# Designing an antibody Fv against a DUF1874 protein

The target is a DUF1874 domain-containing protein from Bacilli: MEVALLNSLVLTSPGCYKADKITIQEVHDVLRCYGWRYKSFIGHRSTALFMQALLGIRVDHNRKIFRHMRYQKAICFKLYDRFPEWKVLTERDLANANYQFYLLTRLD

The starting Fv, with heavy (HC) and light (LC) chains each numbered sequentially: VH: EVQLLESGGGLVQPGGSLRLTCATSGFTFSFYWMSWVRQAPGKGLEWVSSYSANGKSTYYADSVKGRFTISRDNSKSTLSLHMNSLRAEDSALYFCAKDYIGLSEEPYTISWGQGTLVTVSS VL: DIQMTQSPSTLSASVGDRVTITCRASQSIDDYLAWYQQKPGKAPKLLIYTADKLQSGVPSRFSGSGSGTEFTLTISSLQPDDFATYYCQHEGSPFGTFGQGTKVEIK

This is the structural model for those sequences.
């Protein structure tokens, strides 16, 4: 079962979930446990680029619909900064990024 | 043109220290993860260390943890590897590598320097 | 962690031969695999990324295939410039995982 990458802490359907704040190291630990198998459901270009620059893994942006499977891990990336989709991102944007990662697990 | 030039290799005794430096040009250095990869004579490629793009996280292979320190200077576009407590097993050609991963949608390409040779011998 | 195993370790071939090199991952890595060519004393050169995509400037005689746990690099008609060592690499983590290499030698 692959780990999902999500924009923000979002529930795709009613259910029982566990959400934990996690560090970049803990994101890597989760991914390592799952053989570095993941799938991106990130819709915004800038969110995907920041996530990939922070984590050191490729993060594509797309319009795929995510369905949270029972016991599936989702890495949720909350980027508090707002960037227009056409903006050419800079090193200052990365250095000053304000973000939080969460681990979201569906229990049912 | 992406260029990476390693320097600082040489002959050193066991227990000695060296500092490797990688001078880079032709890309926005601060956007990318940077790595050191080594190759012992007649052996395969072995990842040694990486530095995250945002400058806040460093990562090391178990074989070098506690002995090697990676650093980066974004203002000078340089990557360094301080190697302490060197052992015969550390003898290798050390490559600086620019990862494709960064704050960019560039083509999927890892770029390598030509390497600098480290020889640890009595 | 993911382990990458190449076969054969050494392959003897003649100019014009079709050459096939195999890489096996210890668990599924989807299509997150690259192939590199390395000549003695030189840096590795990227040939194939994402299992089957040819890097710009690489001759079309090189091709890659596979997904999951088994991957293949093929050279359709070996040229003198192709005698080298070839490495596969798992692309899915920031910490590079390489196969042990396959040396292609003149027969």
């Amino acid at each position: 079962m692959e780990v999902a990458l999500l924009n923000s802490l979002v529930l795709t359907s009613p259910g029982c979930y566990k959400a934990d704040k996690i560090t970049i190291q803990e994101v890597h630990d989760v991914l390592r446990c799952y053989g570095w198998r993941y799938k991106s459901f990130i819709g915004h270009r800038s969110t995907a680029l920041f996530m990939q620059a922070l984590l050191g893994i490729r993060v594509d942006h797309n319009r795929k619909i995510f369905r949270h499977m029972r016991y599936q891990k989702a890495i949720c990336f909350k980027l508090y900064d707002r960037f227009p989709e056409w903006k050419v991102l800079t090193e200052r944007d990365l250095a000053n990024a304000n973000y939080q990662f969460y681990l979201l697990t569906r229990l049912d | 043109e992406v260029q990476l030039l390693e320097s600082g290799g040489g002959l050193v005794q066991p227990g000695g220290s060296l500092r490797l430096t990688c001078a880079t040009s032709g890309f926005t250095f601060s956007f990318y993860w940077m790595s050191w990869v080594r190759q012992a004579p007649g052996k395969g490629l072995e990842w040694v260390s990486s530095y995250s793009a945002n400058g806040k996280s460093t990562y090391y292979a178990d074989s070098v943890k506690g002995r090697f320190t990676i650093s980066r200077d974004n203002s000078k576009s340089t990557l360094s590897l301080h190697m302490n407590s060197l052992r015969a097993e550390d003898s290798a050609l050390y490559f600086c590598a620019k990862d494709y991963i960064g704050l960019s949608e560039e083509p999927y390409t890892i770029s390598w320097g030509q390497g600098t040779l480290v020889t640890v011998s009595s | 962690d993911i382990q990458m195993t190449q076969s054969p370790s050494t392959l003897s071939a003649s100019v014009g031969d079709r050459v096939t090199i195999t890489c096996r991952a210890s668990q599924s890595i989807d299509d997150y695999l690259a192939w590199y060519q390395q000549k003695p004393g030189k840096a590795p050169k990227l040939l194939i990324y994402t299992a089957d995509k040819l890097q710009s400037g690489v001759p079309s005689r090189f091709s890659g295939s596979g997904s999951g746990t088994e991957f293949t690099l093929t050279i359709s008609s070996l040229q003198p410039d192709d005698f080298a060592t070839y490495y596969c690499q798992h692309e899915g983590s920031p910490f590079g995982t390489f196969g042990q290499g396959t040396k292609v030698e003149i027969k």

Nothing here is measured: every structure and binding outcome is a model's prediction.

## Step 1

Problem: HC Ser30, in CDR-H1, touches and hydrogen-bonds to target Glu91. How would you describe the impact of HC S30G on binding?

Solution: Positive, the model predicts, so this variant becomes the reference for comparison. Gly30 bonds to Glu91 through its backbone, HC Thr28 reaches Glu91, and HC Phe31 gains target Leu89. Removing the side chain may let the loop settle closer.

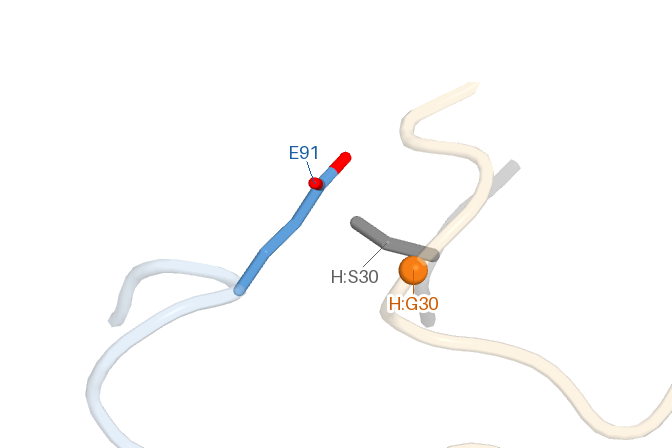
HC S30G beside target Glu91, with old side chains gray, new ones orange and target residues blue. Here and below, any dashes link polar atoms that lie close in one sampled model; the text follows the consensus of the predictions, so the two can differ.

## Step 2

Problem: LC Ser93, in CDR-L3, rests against target Trp36. Is there any binding benefit from LC S93T?

Solution: No predicted benefit or harm, and the reference stands. Threonine keeps the Trp36 contact, while LC His90 loses it and LC Thr50 loses a hydrogen bond to target Arg58. The extra methyl seems to offer little.

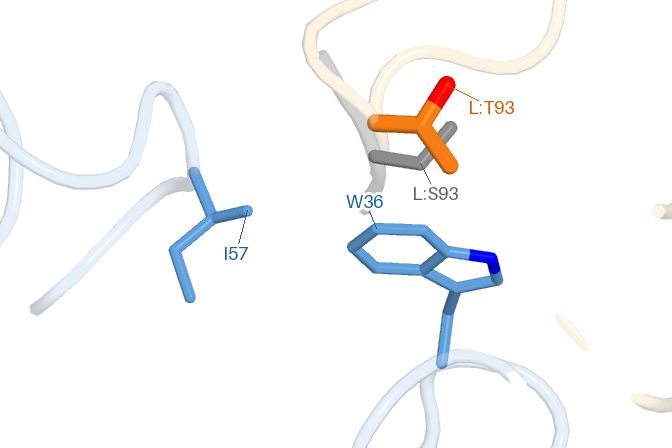
LC S93T with target Trp36 and Ile57.

## Step 3

Problem: HC Ala53, in CDR-H2, only grazes target Ala53 and Leu94. Is HC A53L favourable or unfavourable for binding?

Solution: Strongly unfavourable in the prediction. The leucine meets target Leu54 and Leu94, but CDR-H1 loses the Glu91 and Leu89 contacts gained in step 1. The added bulk probably displaces that neighbouring loop.

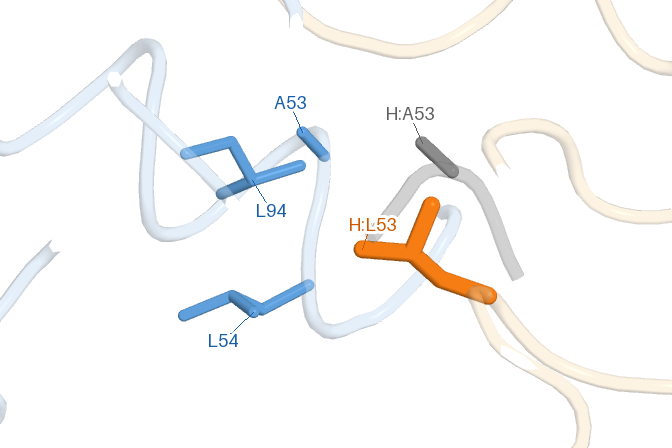
HC A53L with target Ala53, Leu54 and Leu94.

## Step 4

Problem: HC Phe31, in CDR-H1, lies against target Leu89, Thr90 and Glu91. Would the binder bind better or worse after HC F31N?

Solution: Worse, by prediction. Asparagine hydrogen-bonds to the Glu91 backbone but gives up the ring's packing, and HC Thr28 also leaves Glu91. A small polar group apparently cannot replace that broad nonpolar surface.

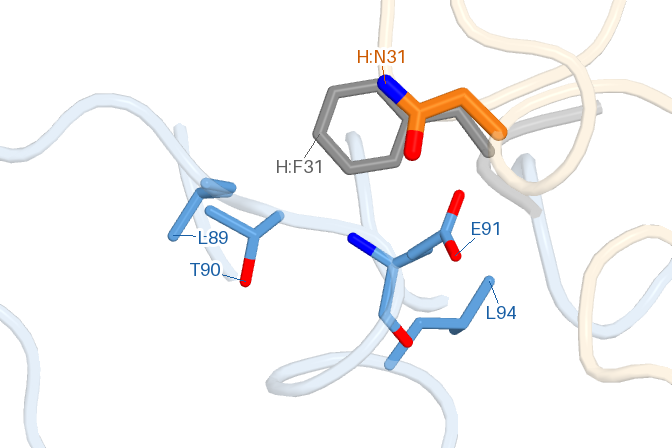
HC F31N with target Leu89, Thr90, Glu91 and Leu94.

## Step 5

Problem: HC Ser57, in CDR-H2, has no lasting target contact, and LC Pro94, in CDR-L3, touches target Trp36 and Gly56. Would swapping the reference for the HC S57I, LC P94K variant improve our hit?

Solution: Yes, a predicted improvement, and both substitutions join the reference. The isoleucine reaches target Ile24 and Gln25, the lysine hydrogen-bonds to the target Gly56 backbone, and HC Tyr59 gains a hydrogen bond to target His28. Added nonpolar contact and hydrogen bonding could both help, but the credit cannot be divided.

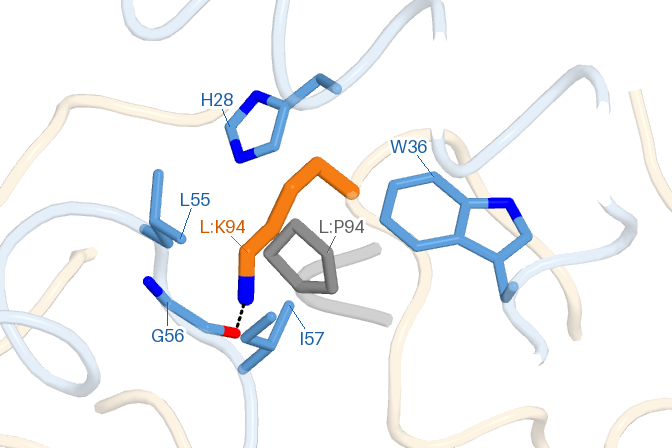
LC P94K with target His28, Trp36, Leu55, Gly56 and Ile57.

## Step 6

Problem: HC Ile101, in CDR-H3, contacts target Gln52, Gly56, Ile57 and Arg58. Compared with the reference, does the HC I101V version bind the target better?

Solution: Yes, modelled binding improves, and the reference takes on this substitution. Valine touches the same residues, so the contacts do not explain the gain. Its shorter branch may simply fit more comfortably.

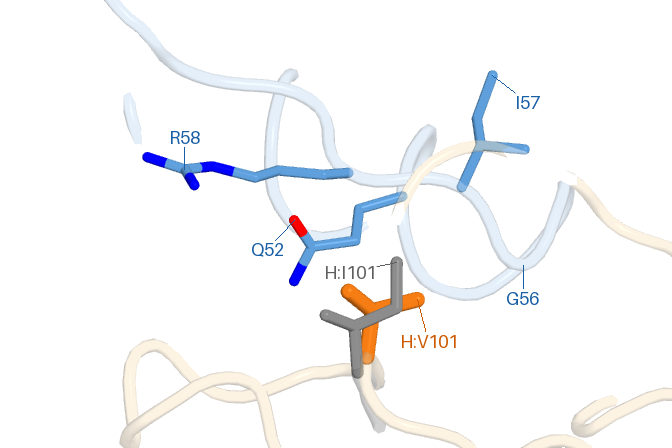
HC I101V with target Gln52, Gly56, Ile57 and Arg58.

## Step 7

Problem: LC Glu91, in CDR-L3, makes only glancing contact with target Arg58. How would you describe the impact of LC E91T?

Solution: Strongly negative, most likely: the model cannot place this variant reliably on the target. The glutamate may offset the arginine's charge or support the loop, though neither role is established.

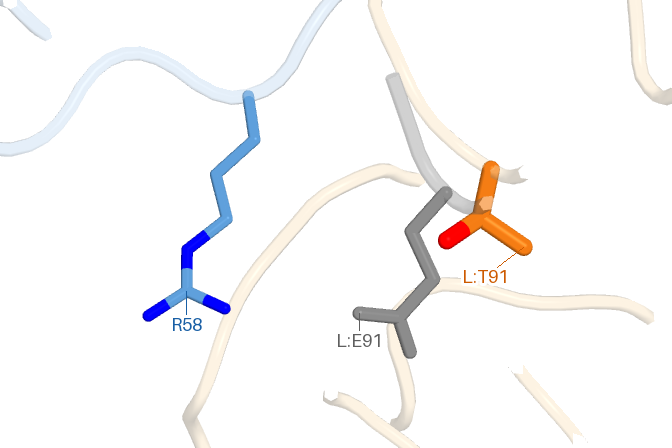
LC E91T, overlaid on the earlier design's pose, with target Arg58.

## Step 8

Problem: LC Lys94 now lies along target His28, Trp36 and Gly56, bonding to the Gly56 backbone, while LC Phe95 brushes target Arg32. Is there any binding benefit from LC K94A with LC F95W?

Solution: None; the pair is a large predicted liability. Alanine keeps only a backbone bond to Gly56, and tryptophan moves against target His28, Trp36, Gly56 and Ile57. HC Trp33 loses target Leu54 and HC Asn54 loses target Leu94, suggesting that refilling the lysine's space does not preserve the wider fit.

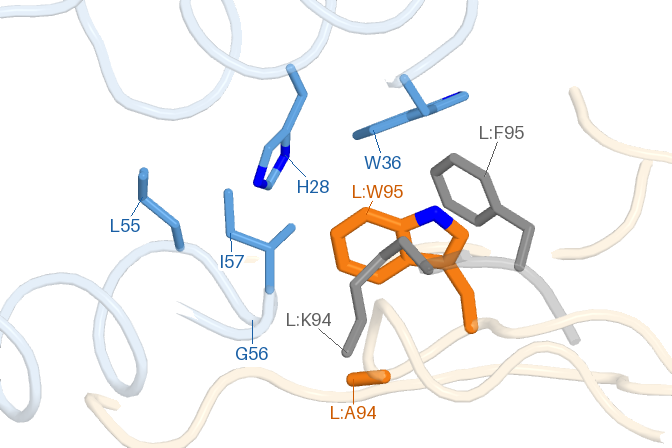
LC K94A and F95W with target His28, Trp36, Leu55, Gly56 and Ile57, the old binder overlaid on the new pose.

## Step 9

Problem: HC Phe31 covers target Leu89, Thr90 and Glu91, and LC Lys94 spans target His28, Trp36 and Gly56. Is HC F31L with LC K94A favourable or unfavourable?

Solution: Very unfavourable, as modelled. Leucine misses Leu89, alanine holds only Gly56, and the heavy-chain losses of step 8 recur despite new CDR-L3 contacts. Both substitutions shrink a contacting side chain, so either could be responsible.

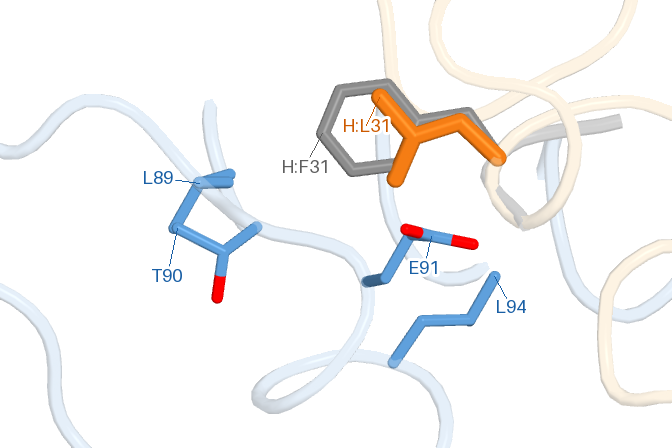
HC F31L with target Leu89, Thr90, Glu91 and Leu94.

## Step 10

Problem: HC Thr28, in CDR-H1, touches target Glu91, and HC Leu103, in CDR-H3, nestles among target Leu49, Phe50, Ala53 and Leu89. Would binding be better or worse after HC T28G with HC L103Y?

Solution: Much worse, the model suggests, and no dependable pose emerges. Tyrosine may be too large and polar for that hydrophobic patch, but losing the threonine could also matter.

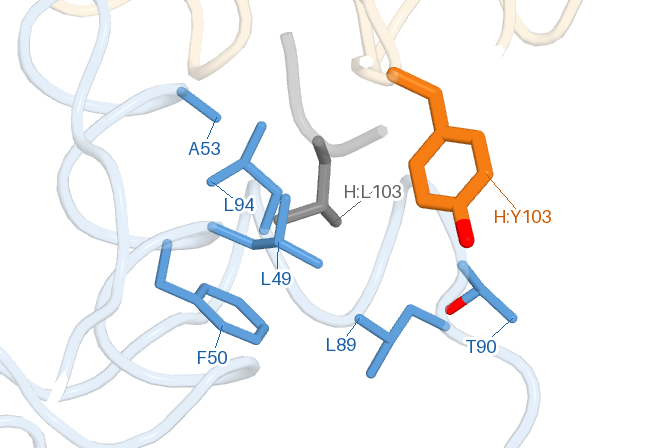
HC L103Y, overlaid on the earlier design's pose, with target Leu49, Phe50, Ala53 and Leu89.

## Step 11

Problem: HC Tyr59, in CDR-H2, rests against target Gln25 and His28 and hydrogen-bonds to the latter; LC Ser28, in CDR-L1, skims target Arg37. Would switching to HC Y59E with LC S28Y improve our hit?

Solution: No, a predicted setback. The new tyrosine leans on Arg37, but the glutamate loses His28 and hardly reaches Gln25. The contact gained in CDR-L1 plausibly fails to repay the loss in CDR-H2.

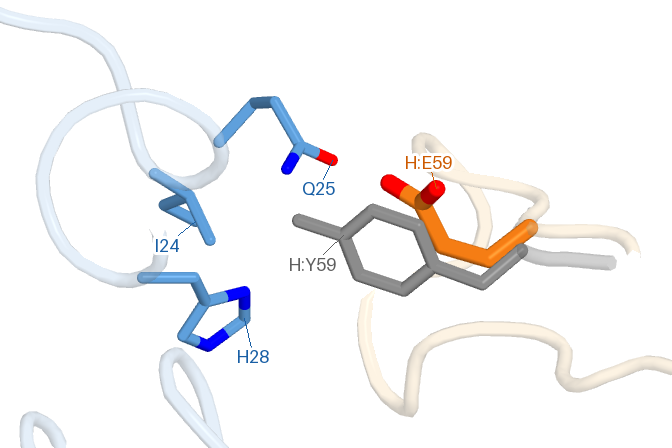
HC Y59E with target Ile24, Gln25 and His28.

## Step 12

Problem: LC Lys94 contacts target His28, Trp36 and Gly56. Compared with the reference, does the LC K94S version bind better?

Solution: No, predicted binding declines. Serine retains only a backbone bond to Gly56, and the heavy chain again loses contacts with target Leu54 and Leu94. This isolated substitution suggests that the lysine's long side chain helps seat both chains.

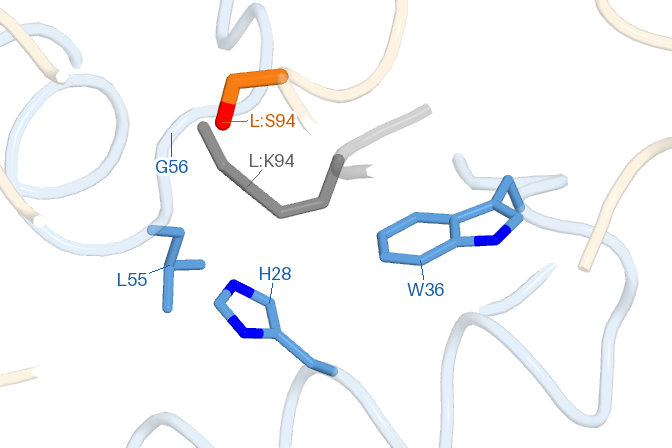
LC K94S with target His28, Trp36, Leu55 and Gly56.

## Step 13

Problem: LC Ser93 now only brushes target Trp36, as LC Phe95 does target Arg32. How would you describe the impact of LC S93T with LC F95W?

Solution: Negligible, most likely, so the reference is unchanged. Threonine settles against Trp36, tryptophan finds no consistent partner, and LC Tyr32 loses target Tyr38. These small shifts may cancel.

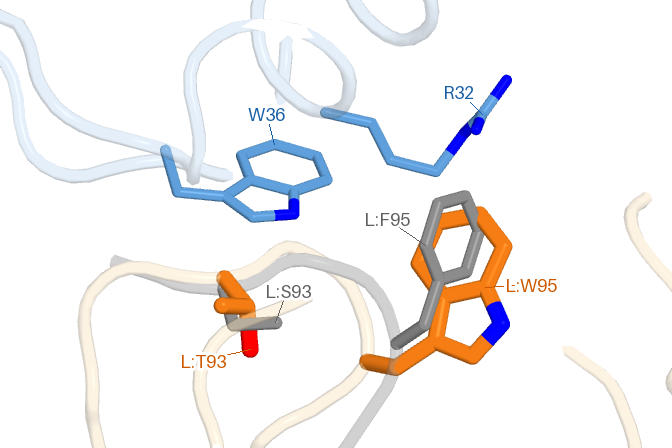
LC S93T and F95W with target Arg32 and Trp36.

## Step 14

Problem: LC Ser93 sits at the edge of target Trp36. Is there any binding benefit from LC S93T alone on the current reference?

Solution: The model expects neither benefit nor harm, as in step 2. Threonine makes firmer contact with Trp36, but either small hydroxyl side chain seems adequate.

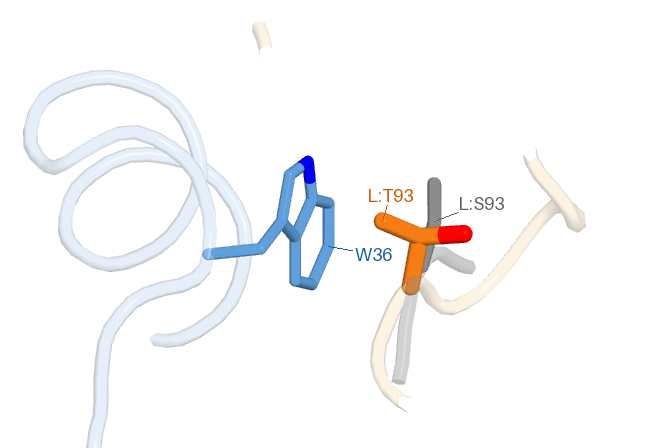
LC S93T with target Trp36.

## Step 15

Problem: LC Phe95 lightly touches target Arg32. Is LC F95W alone favourable or unfavourable?

Solution: Neither; it looks neutral in the model. With LC Lys94 present, tryptophan makes no persistent target contact. Its harmlessness here points to K94A as the likelier cause of the decline in step 8.

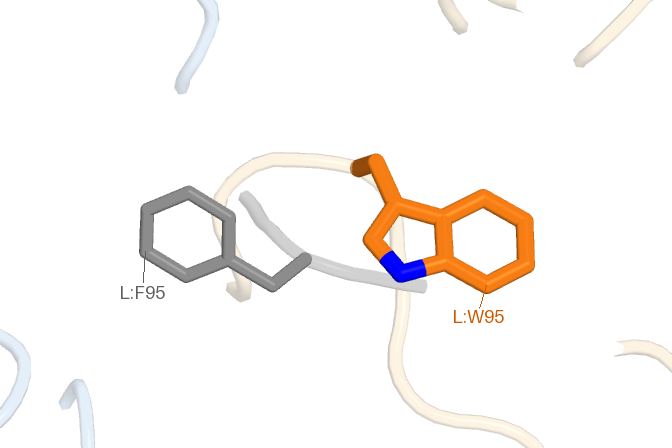
LC F95W, with the old binder overlaid on the new pose and no target residue near enough to draw.

## Step 16

Problem: HC Tyr59 contacts target Gln25 and His28, and LC Phe95 grazes target Arg32. Would binding be better or worse after HC Y59R with LC F95V?

Solution: Far worse, by prediction. Arginine still hydrogen-bonds to His28 but loses the ring's packing and brings positive charge near Arg32. Valine has no stable target contact, and the heavy chain loses contacts with target Leu54 and Leu94. Charge repulsion or the loss of either aromatic ring could contribute.

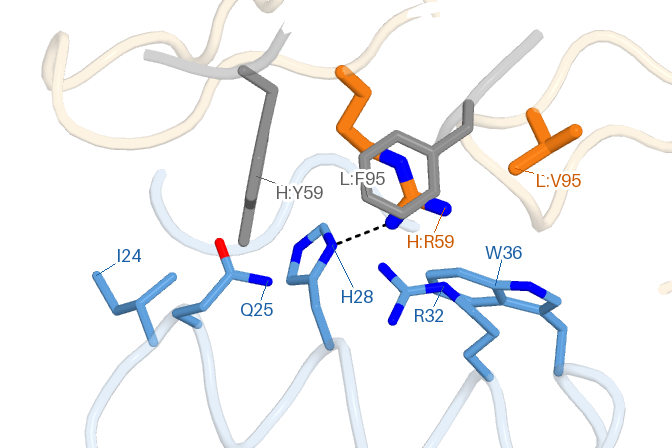
HC Y59R and LC F95V with target Gln25, His28, Arg32 and Trp36.

## The resulting design

The best design is the reference from step 6, carrying HC S30G, S57I and I101V and LC P94K. It is confidently modelled and predicted to bind far better than the starting Fv.

Its sequence is: VH: EVQLLESGGGLVQPGGSLRLTCATSGFTFGFYWMSWVRQAPGKGLEWVSSYSANGKITYYADSVKGRFTISRDNSKSTLSLHMNSLRAEDSALYFCAKDYVGLSEEPYTISWGQGTLVTVSS VL: DIQMTQSPSTLSASVGDRVTITCRASQSIDDYLAWYQQKPGKAPKLLIYTADKLQSGVPSRFSGSGSGTEFTLTISSLQPDDFATYYCQHEGSKFGTFGQGTKVEIK

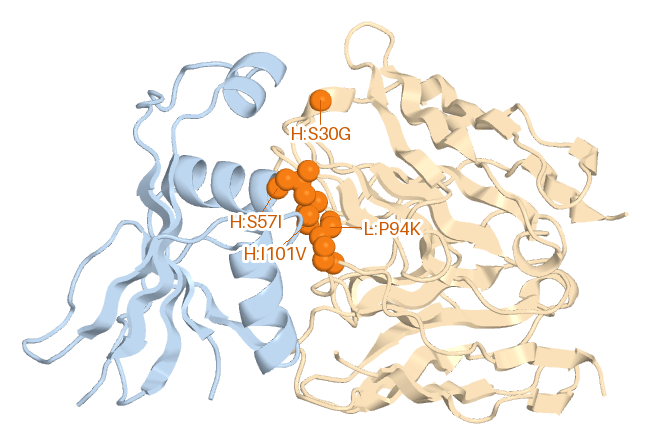
The final complex, with the target pale blue, the binder pale orange and side chains that differ from the start as orange spheres.

## What this target wants

The predictions favour a compact CDR-H1 around target Leu89 to Glu91, with glycine at HC 30, an aromatic ring at HC 31 and a small neighbour at HC 53. In CDR-H3, they favour valine at HC 101. The modelled core also has HC Leu103 on the hydrophobic patch around target Leu49 and Phe50, HC Glu105 salt-bridged to target Arg45, and HC Trp33 against target Leu54 to Gly56.

Along the target's Ile24 to His28 helix, the favoured combination is nonpolar HC Ile57, aromatic HC Tyr59 and the long LC Lys94, which also reaches target Trp36 and Gly56. LC 93 tolerates serine or threonine, and LC 95 phenylalanine or tryptophan.

The predictions argue against adding bulk at HC 53, shrinking HC 31 or LC 94, and replacing LC Glu91 with threonine, however slight its contact. Charge at HC 59 and tyrosine at HC 103 also look risky, though each is seen only alongside another substitution.